# A minibinder against ribosomal silencing factor RsfS

The target is ribosomal silencing factor RsfS: MAAFDESIQMARTAALAADEMKGEDIVAFDVSEPLGLTDIFLIATGSSPRHVLSIAEEVEKQLYLKHGLNPREREGLEEGQWVLLDFGDIVVHIMDQDSRDFYDLERLWKDCPRTDLQLPEHPAEDAEGDGDSESDADEFEDAEGDGADDAEFEDAE

The starting minibinder is: MEEEAEELIEAAIEFIERFIDYIEDKIENSHGFSEEQIERMIKKVLKPFLRKIDEKLEALEEKR

All structures and binding outcomes described here are computed predictions, not measurements.

## Helix 1 and the target surface beside it

In the first trial, predicted binding after Y22F/K26L/R40Q remains comparable to that of the starting design, which serves as the reference. Binder Y22 and K26 hydrogen-bond to the target backbone at Y103 and F102, respectively. Their nonpolar replacements only pack, F22 against target R107 and L108 and L26 against target F102, while Q40 rests on target W82 as the arginine does. Packing may offset the lost bonds, but the reference is unchanged.

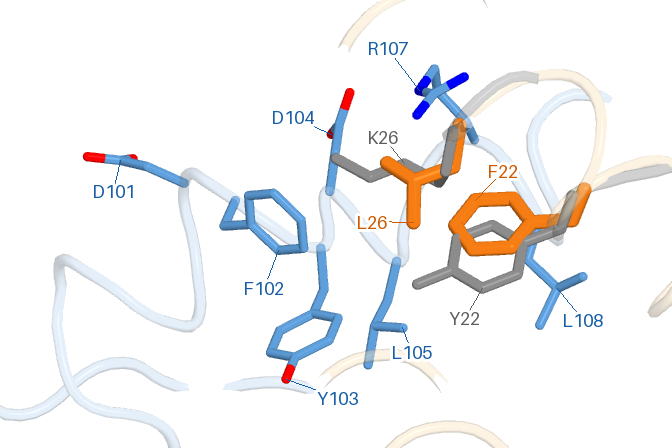
Y22F and K26L near target F102, Y103, R107 and L108, with old side chains in gray, new ones in orange and target residues in blue. The close-ups each come from a single predicted structure, whose polar contacts are dashed; the discussion ignores those that don't recur across predictions.

L8I/F19M is likely neutral for predicted binding, relative to the reference. Binder L8 lies against target L37, which the branched isoleucine only grazes, and binder position 19 hardly reaches target L108 with either side chain. Both sites appear peripheral, and neither mutation is kept.

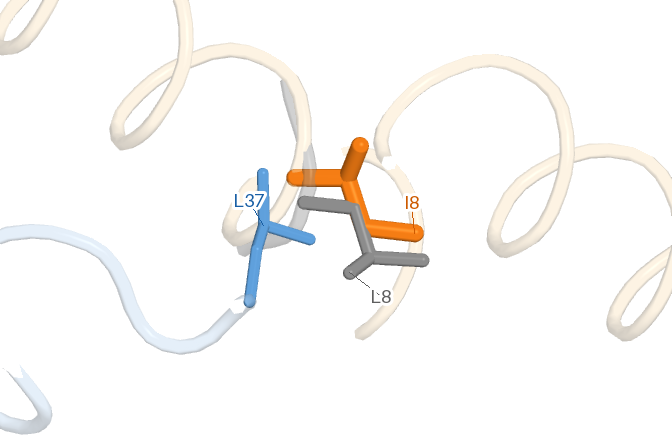
L8I beside target L37.

Applied to the reference, Y22F/K44F is predicted to be binding-neutral. Binder F22 again trades a hydrogen bond for packing. Binder K44 lies across target E75, W82 and L84 and bonds to the backbone of W82; phenylalanine loses that bond but also covers G76 and V83. The site seems to accept a large nonpolar group in place of a charge. The reference stands.

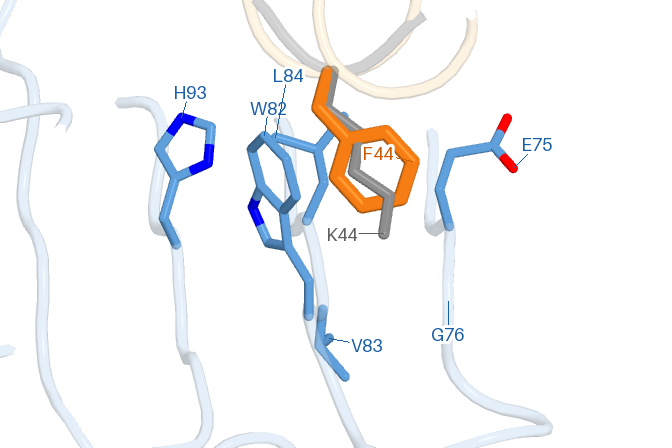
K44F over target E75, G76, W82, V83 and L84.

The L8R/K26R variant is expected to bind about as well as the reference. Binder R8 leaves target L37 and hydrogen-bonds to the backbone of G36. Binder R26 preserves the bond to target F102 but stops packing on Y103 and brings its positive charge close to R107. Gains and losses may cancel, and the variant is set aside.

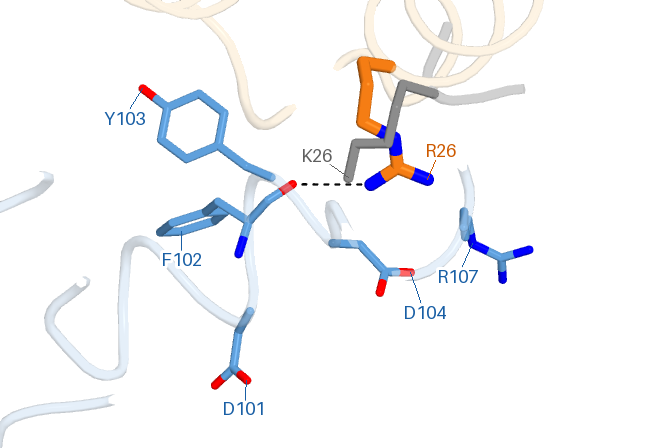
K26R near target F102, Y103 and R107.

## Helix 2 and the target's W82–L84 strand

For R18N/F33Y/K44I, the interface is predicted to bind worse. Binder R18 packs against target L108 and W109, bonds to the L108 backbone and forms a salt bridge with D111; the short asparagine merely brushes L108. Binder I44 retains target W82 and L84 but loses E75 and the backbone bond, while Y33 stays on target F102. Shorter reach at binder position 18, 44 or both is a plausible cause. None of the mutations is retained.

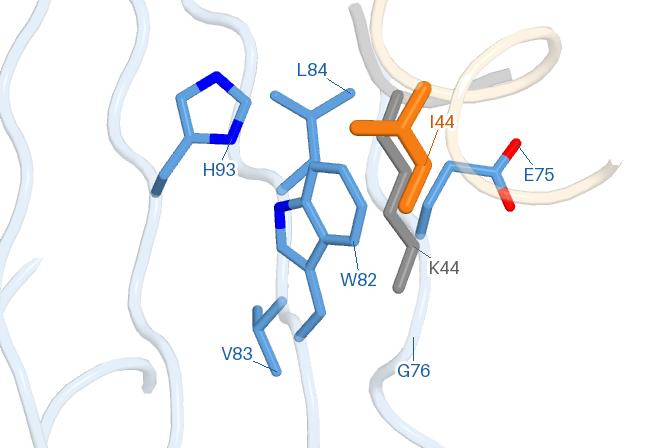
K44I near target E75, W82 and L84.

Following L8E/M41Q/P48R, the complex is expected to be less stable. In the reference, binder L8 touches target L37, M41 sits against target W82 and Y103, and P48 rests on target L84. Each mutation puts a polar or charged group at a hydrophobic contact, which could be costly. No reliable binding arrangement emerges for the variant, however, so the cause cannot be located. The reference stays.

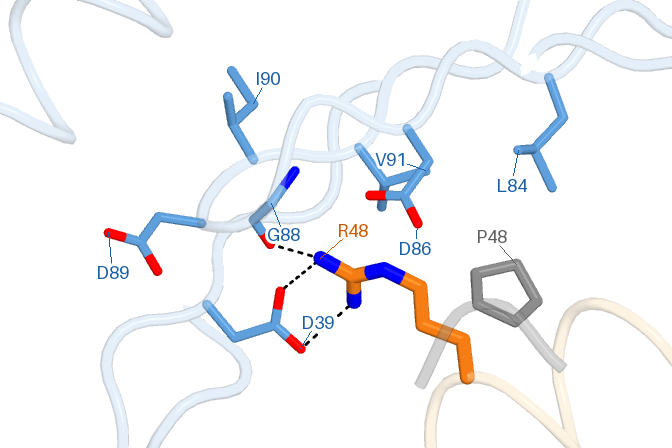
P48R near target L84, D86 and V91.

## The L35 loop and the rim around Y103

Predicted binding improves after K26L/F49Y. Binder Y49 keeps the phenylalanine's packing against target L35 and L37, and its hydroxyl allows a hydrogen bond to the L35 backbone. Binder L26 gives up the lysine's bond to target F102 but still packs on Y103. Tyrosine suits a loop that offers both nonpolar side chains and an accessible backbone, and K26L has already appeared in a neutral trial. This points toward F49Y, although it is not tested alone. The pair becomes the reference.

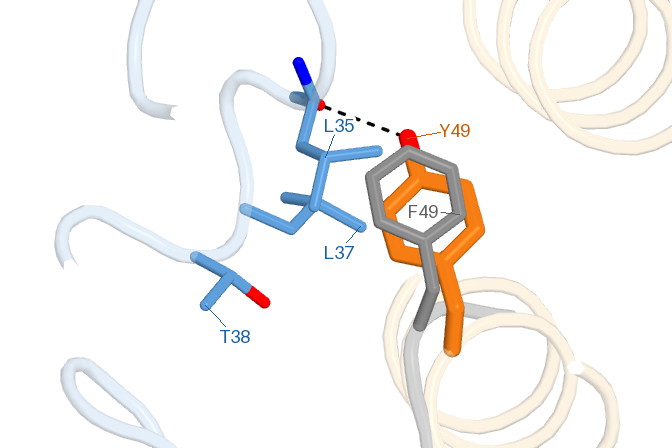
F49Y against target L35, L37 and T38.

L26Y/E55D is predicted to be detrimental to binding. Binder Y26 extends the leucine's packing from target Y103 to F102 and R107 and bonds to the backbone of F102 and Y103. Binder D55 keeps the salt bridge to target R72. Elsewhere, binder Y22 loses target L105 and binder P48 loses target L84. The local contacts do not explain the decline, though these distant losses suggest a shift in seating. The variant is dropped.

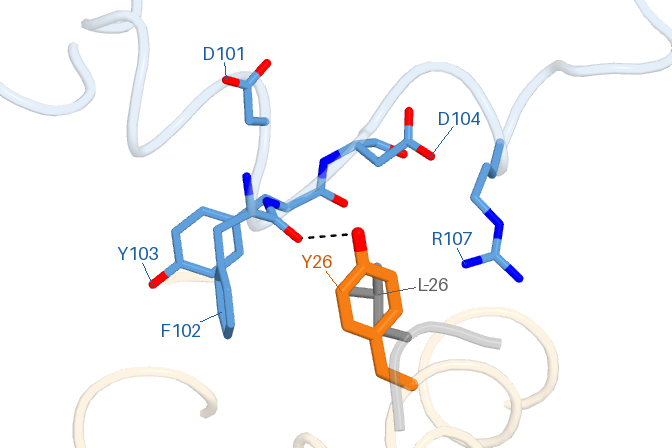
L26Y beside target F102, Y103 and R107.

On the same reference, F33M/R40N is computed to be binding-neutral. Methionine takes over binder F33's contact with target F102. Binder R40, which here forms a salt bridge with target E79 and a hydrogen bond with Q81, gives way to an asparagine that packs on W82 and bonds to Y103. One set of polar partners apparently substitutes for another, and the reference is retained.

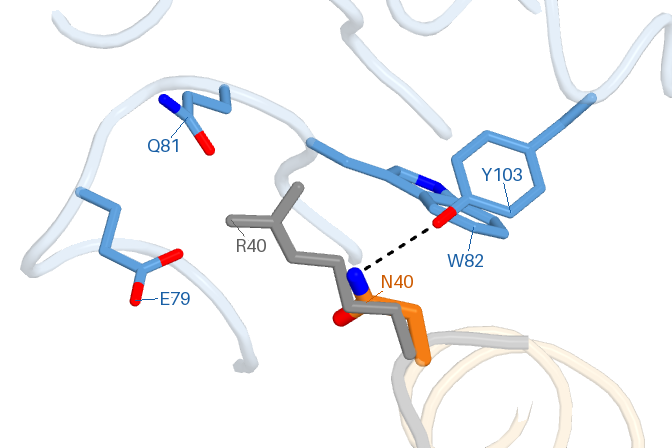
R40N among target E79, Q81, W82 and Y103.

## Helix 2 along the target's sheet

The K43R/K44E variant is predicted to bind worse. Binder R43 makes a salt bridge with target E75, which the lysine scarcely reaches. Binder E44 stays on target W82 and moves its backbone bond from W82 to L84, but loses the packing on E75. A carboxylate near an acidic residue and a largely nonpolar patch is the likelier liability. Both mutations are discarded.

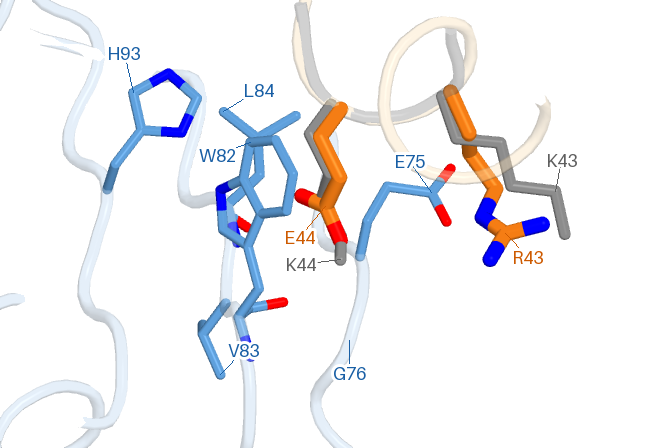
K44E and K43R near target E75, W82 and L84.

For F19N/P48H, the interface is predicted to bind no differently. Binder position 19 remains at the fringe of target L108. Binder H48 keeps the proline's contact with target L84 and adds hydrogen bonds to E73 and D86. These may only repay the cost of taking the acidic groups away from water. The reference is unchanged.

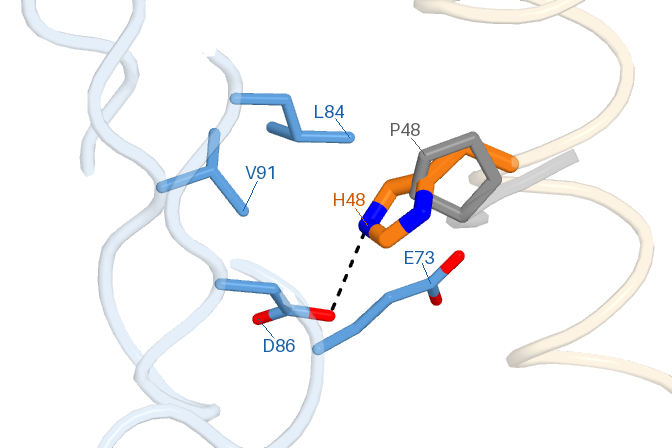
P48H among target E73, L84, D86 and V91.

Following Y22F/M41F/K44S, the modelled complex is far less stable, and no dependable pose is found. Y22F removes the bond to the target's Y103 backbone, but it is tolerated in earlier trials, so suspicion falls on the other mutations. A rigid ring at binder position 41 may crowd target W82 and Y103, and serine at 44 may be too short to cover target E75 and W82 as lysine does. The variant is not carried forward.

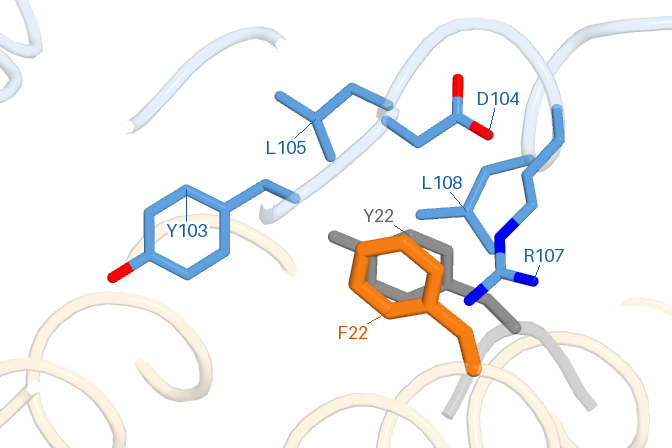
Y22F near target Y103, L105, R107 and L108.

Binding after S30K/K44M is predicted to improve. Binder S30, in the loop between the helices, has no stable partner, and K30 only skims target D101. Binder M44 gives up the lysine's backbone bond but extends its packing from target E75 and W82 to V83 and L84. A long, flexible, uncharged chain plausibly follows this strand well, although K30 may contribute too. This variant becomes the reference.

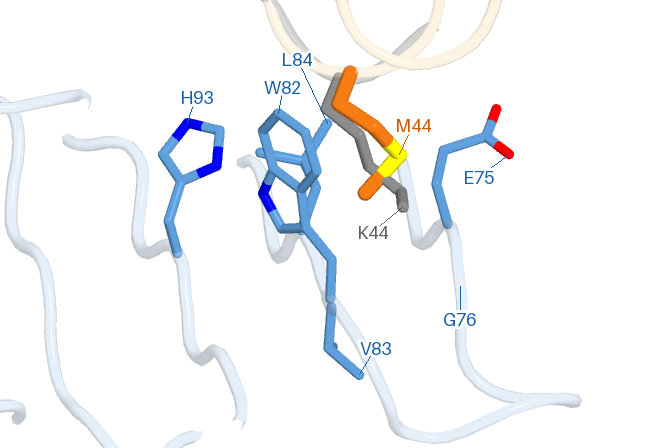
K44M across target E75, W82, V83 and L84.

## The hydrophobic contacts and their polar edges

A11Q/Q37H/K43R is expected to be beneficial for binding. Binder A11 lies just within reach of target L35, whereas glutamine runs lightly along E33 to G36. Binder H37 keeps the glutamine's contacts with target F102 and Y103, now presenting a ring to these aromatic residues. Binder R43 adds packing to the salt bridge that K43 makes with target E75 in this reference. No single change clearly accounts for the gain, and all three enter the reference.

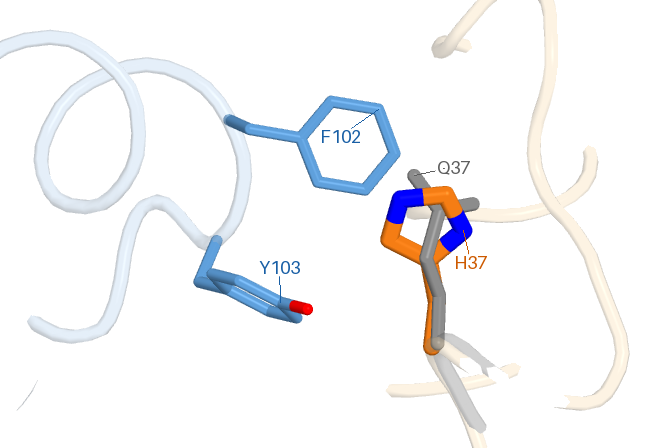
Q37H against target F102 and Y103.

Applied to this reference, R18M/V45L/Y49V is predicted to disfavor binding. Binder M18 packs on target P34 and W109 but loses the arginine's backbone bond to L108 and salt bridge with D111. Binder V49 still touches target L35, without the tyrosine's hydrogen bond. Binder L45 reaches beyond target W82 to target F41, L105 and L108. The added packing may fail to repay the lost polar contacts, or may itself crowd the interface. The reference holds.

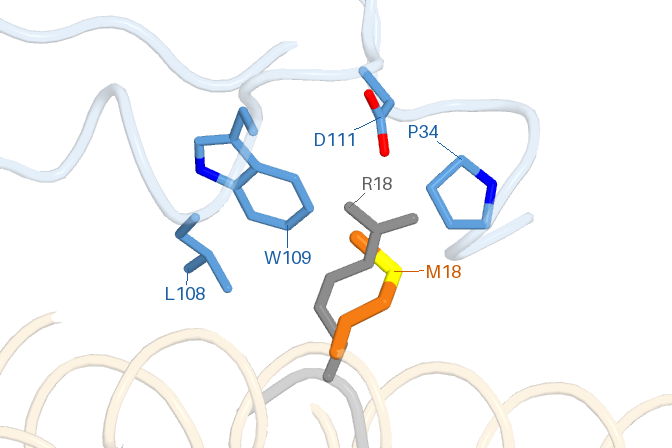
R18M near target P34, L108, W109 and D111.

The M41L/I53V/K56R variant is expected to bind better. The partners are unchanged: binder L41 packs on target W82 and Y103, and binder V53 and R56 both pack on target L37. The contacts therefore leave the gain unexplained, though leucine, being less flexible than methionine, may lose less freedom on binding. The three mutations join the reference.

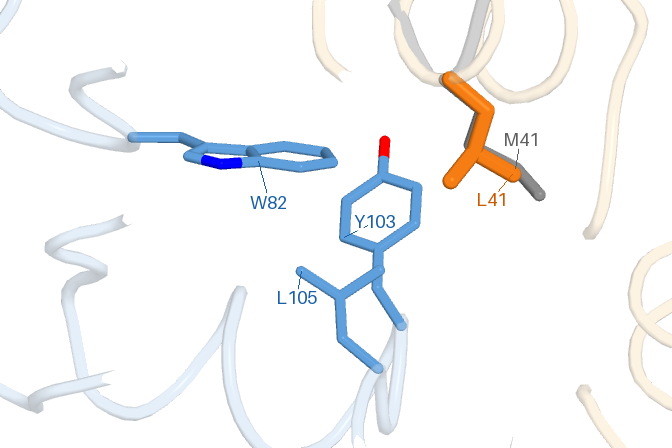
M41L among target W82, Y103 and L105.

For R18Q/N29D, the interface is predicted to bind better. Binder Q18 keeps the backbone bond to target L108 while giving up the arginine's packing and its salt bridge with D111. Binder N29 has no steady partner, but D29 pairs with target R107, displacing binder D25 from that role. Binder Y49 also loses its bond to target L35. Glutamine seems to preserve what asparagine and methionine at position 18 do not, and aspartate may be better placed for R107, but their effects cannot be separated. Both are kept.

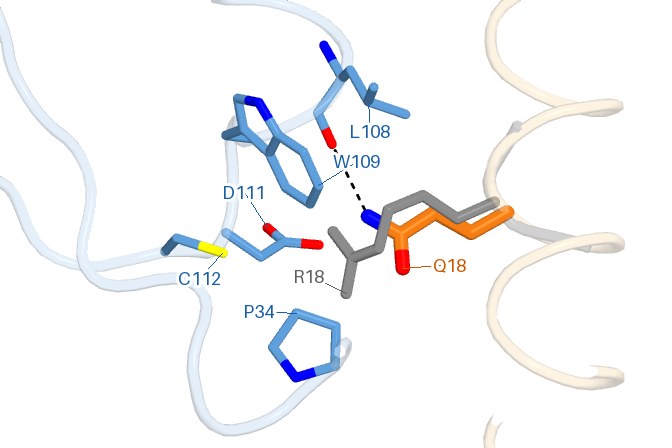
R18Q near target L108, W109 and D111.

## What RsfS asks of a binder

The last reference is the best design overall and is predicted to bind far better than the start, with a confidently modelled interface. It carries A11Q/R18Q/K26L/N29D/S30K/Q37H/M41L/K43R/K44M/F49Y/I53V/K56R.

Its sequence is: MEEEAEELIEQAIEFIEQFIDYIEDLIEDKHGFSEEHIERLIRMVLKPYLRKVDERLEALEEKR

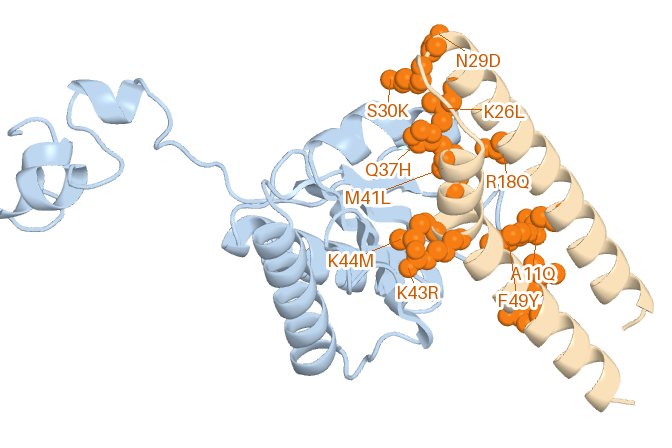
The whole final complex, with the target in pale blue, the binder in pale orange and side chains that differ from the start as orange spheres.

The predictions favor nonpolar coverage of the target's exposed aromatic residues and leucines. Binder positions 41 and 44 do best with leucine and methionine, which together span target W82, V83, L84 and Y103, supported by binder V45 and P48. Binder L26, F33 and H37 cover target F102 and Y103. Binder F15 and Y22 supply rings for target L108 and its neighbors, while binder Y49 meets target L35, and L8, V53 and R56 meet target L37.

Around this core, the favored side chains are polar and long enough to reach the target backbone, as binder Q11 does at E33 and Q18 at L108. Complementary charges line the rim: binder D29 faces target R107, R43 faces E75, R51 faces E73, K52 faces D86 and E55 faces R72.

The predictions argue against short or acidic residues at binder position 44, glutamine or phenylalanine at 41, and residues at 18 that miss the L108 backbone, though each warning comes from mutations tried in combination. Extra contacts alone are a poor guide, since binder Y26, H48 and L45 all add them in variants with no predicted gain.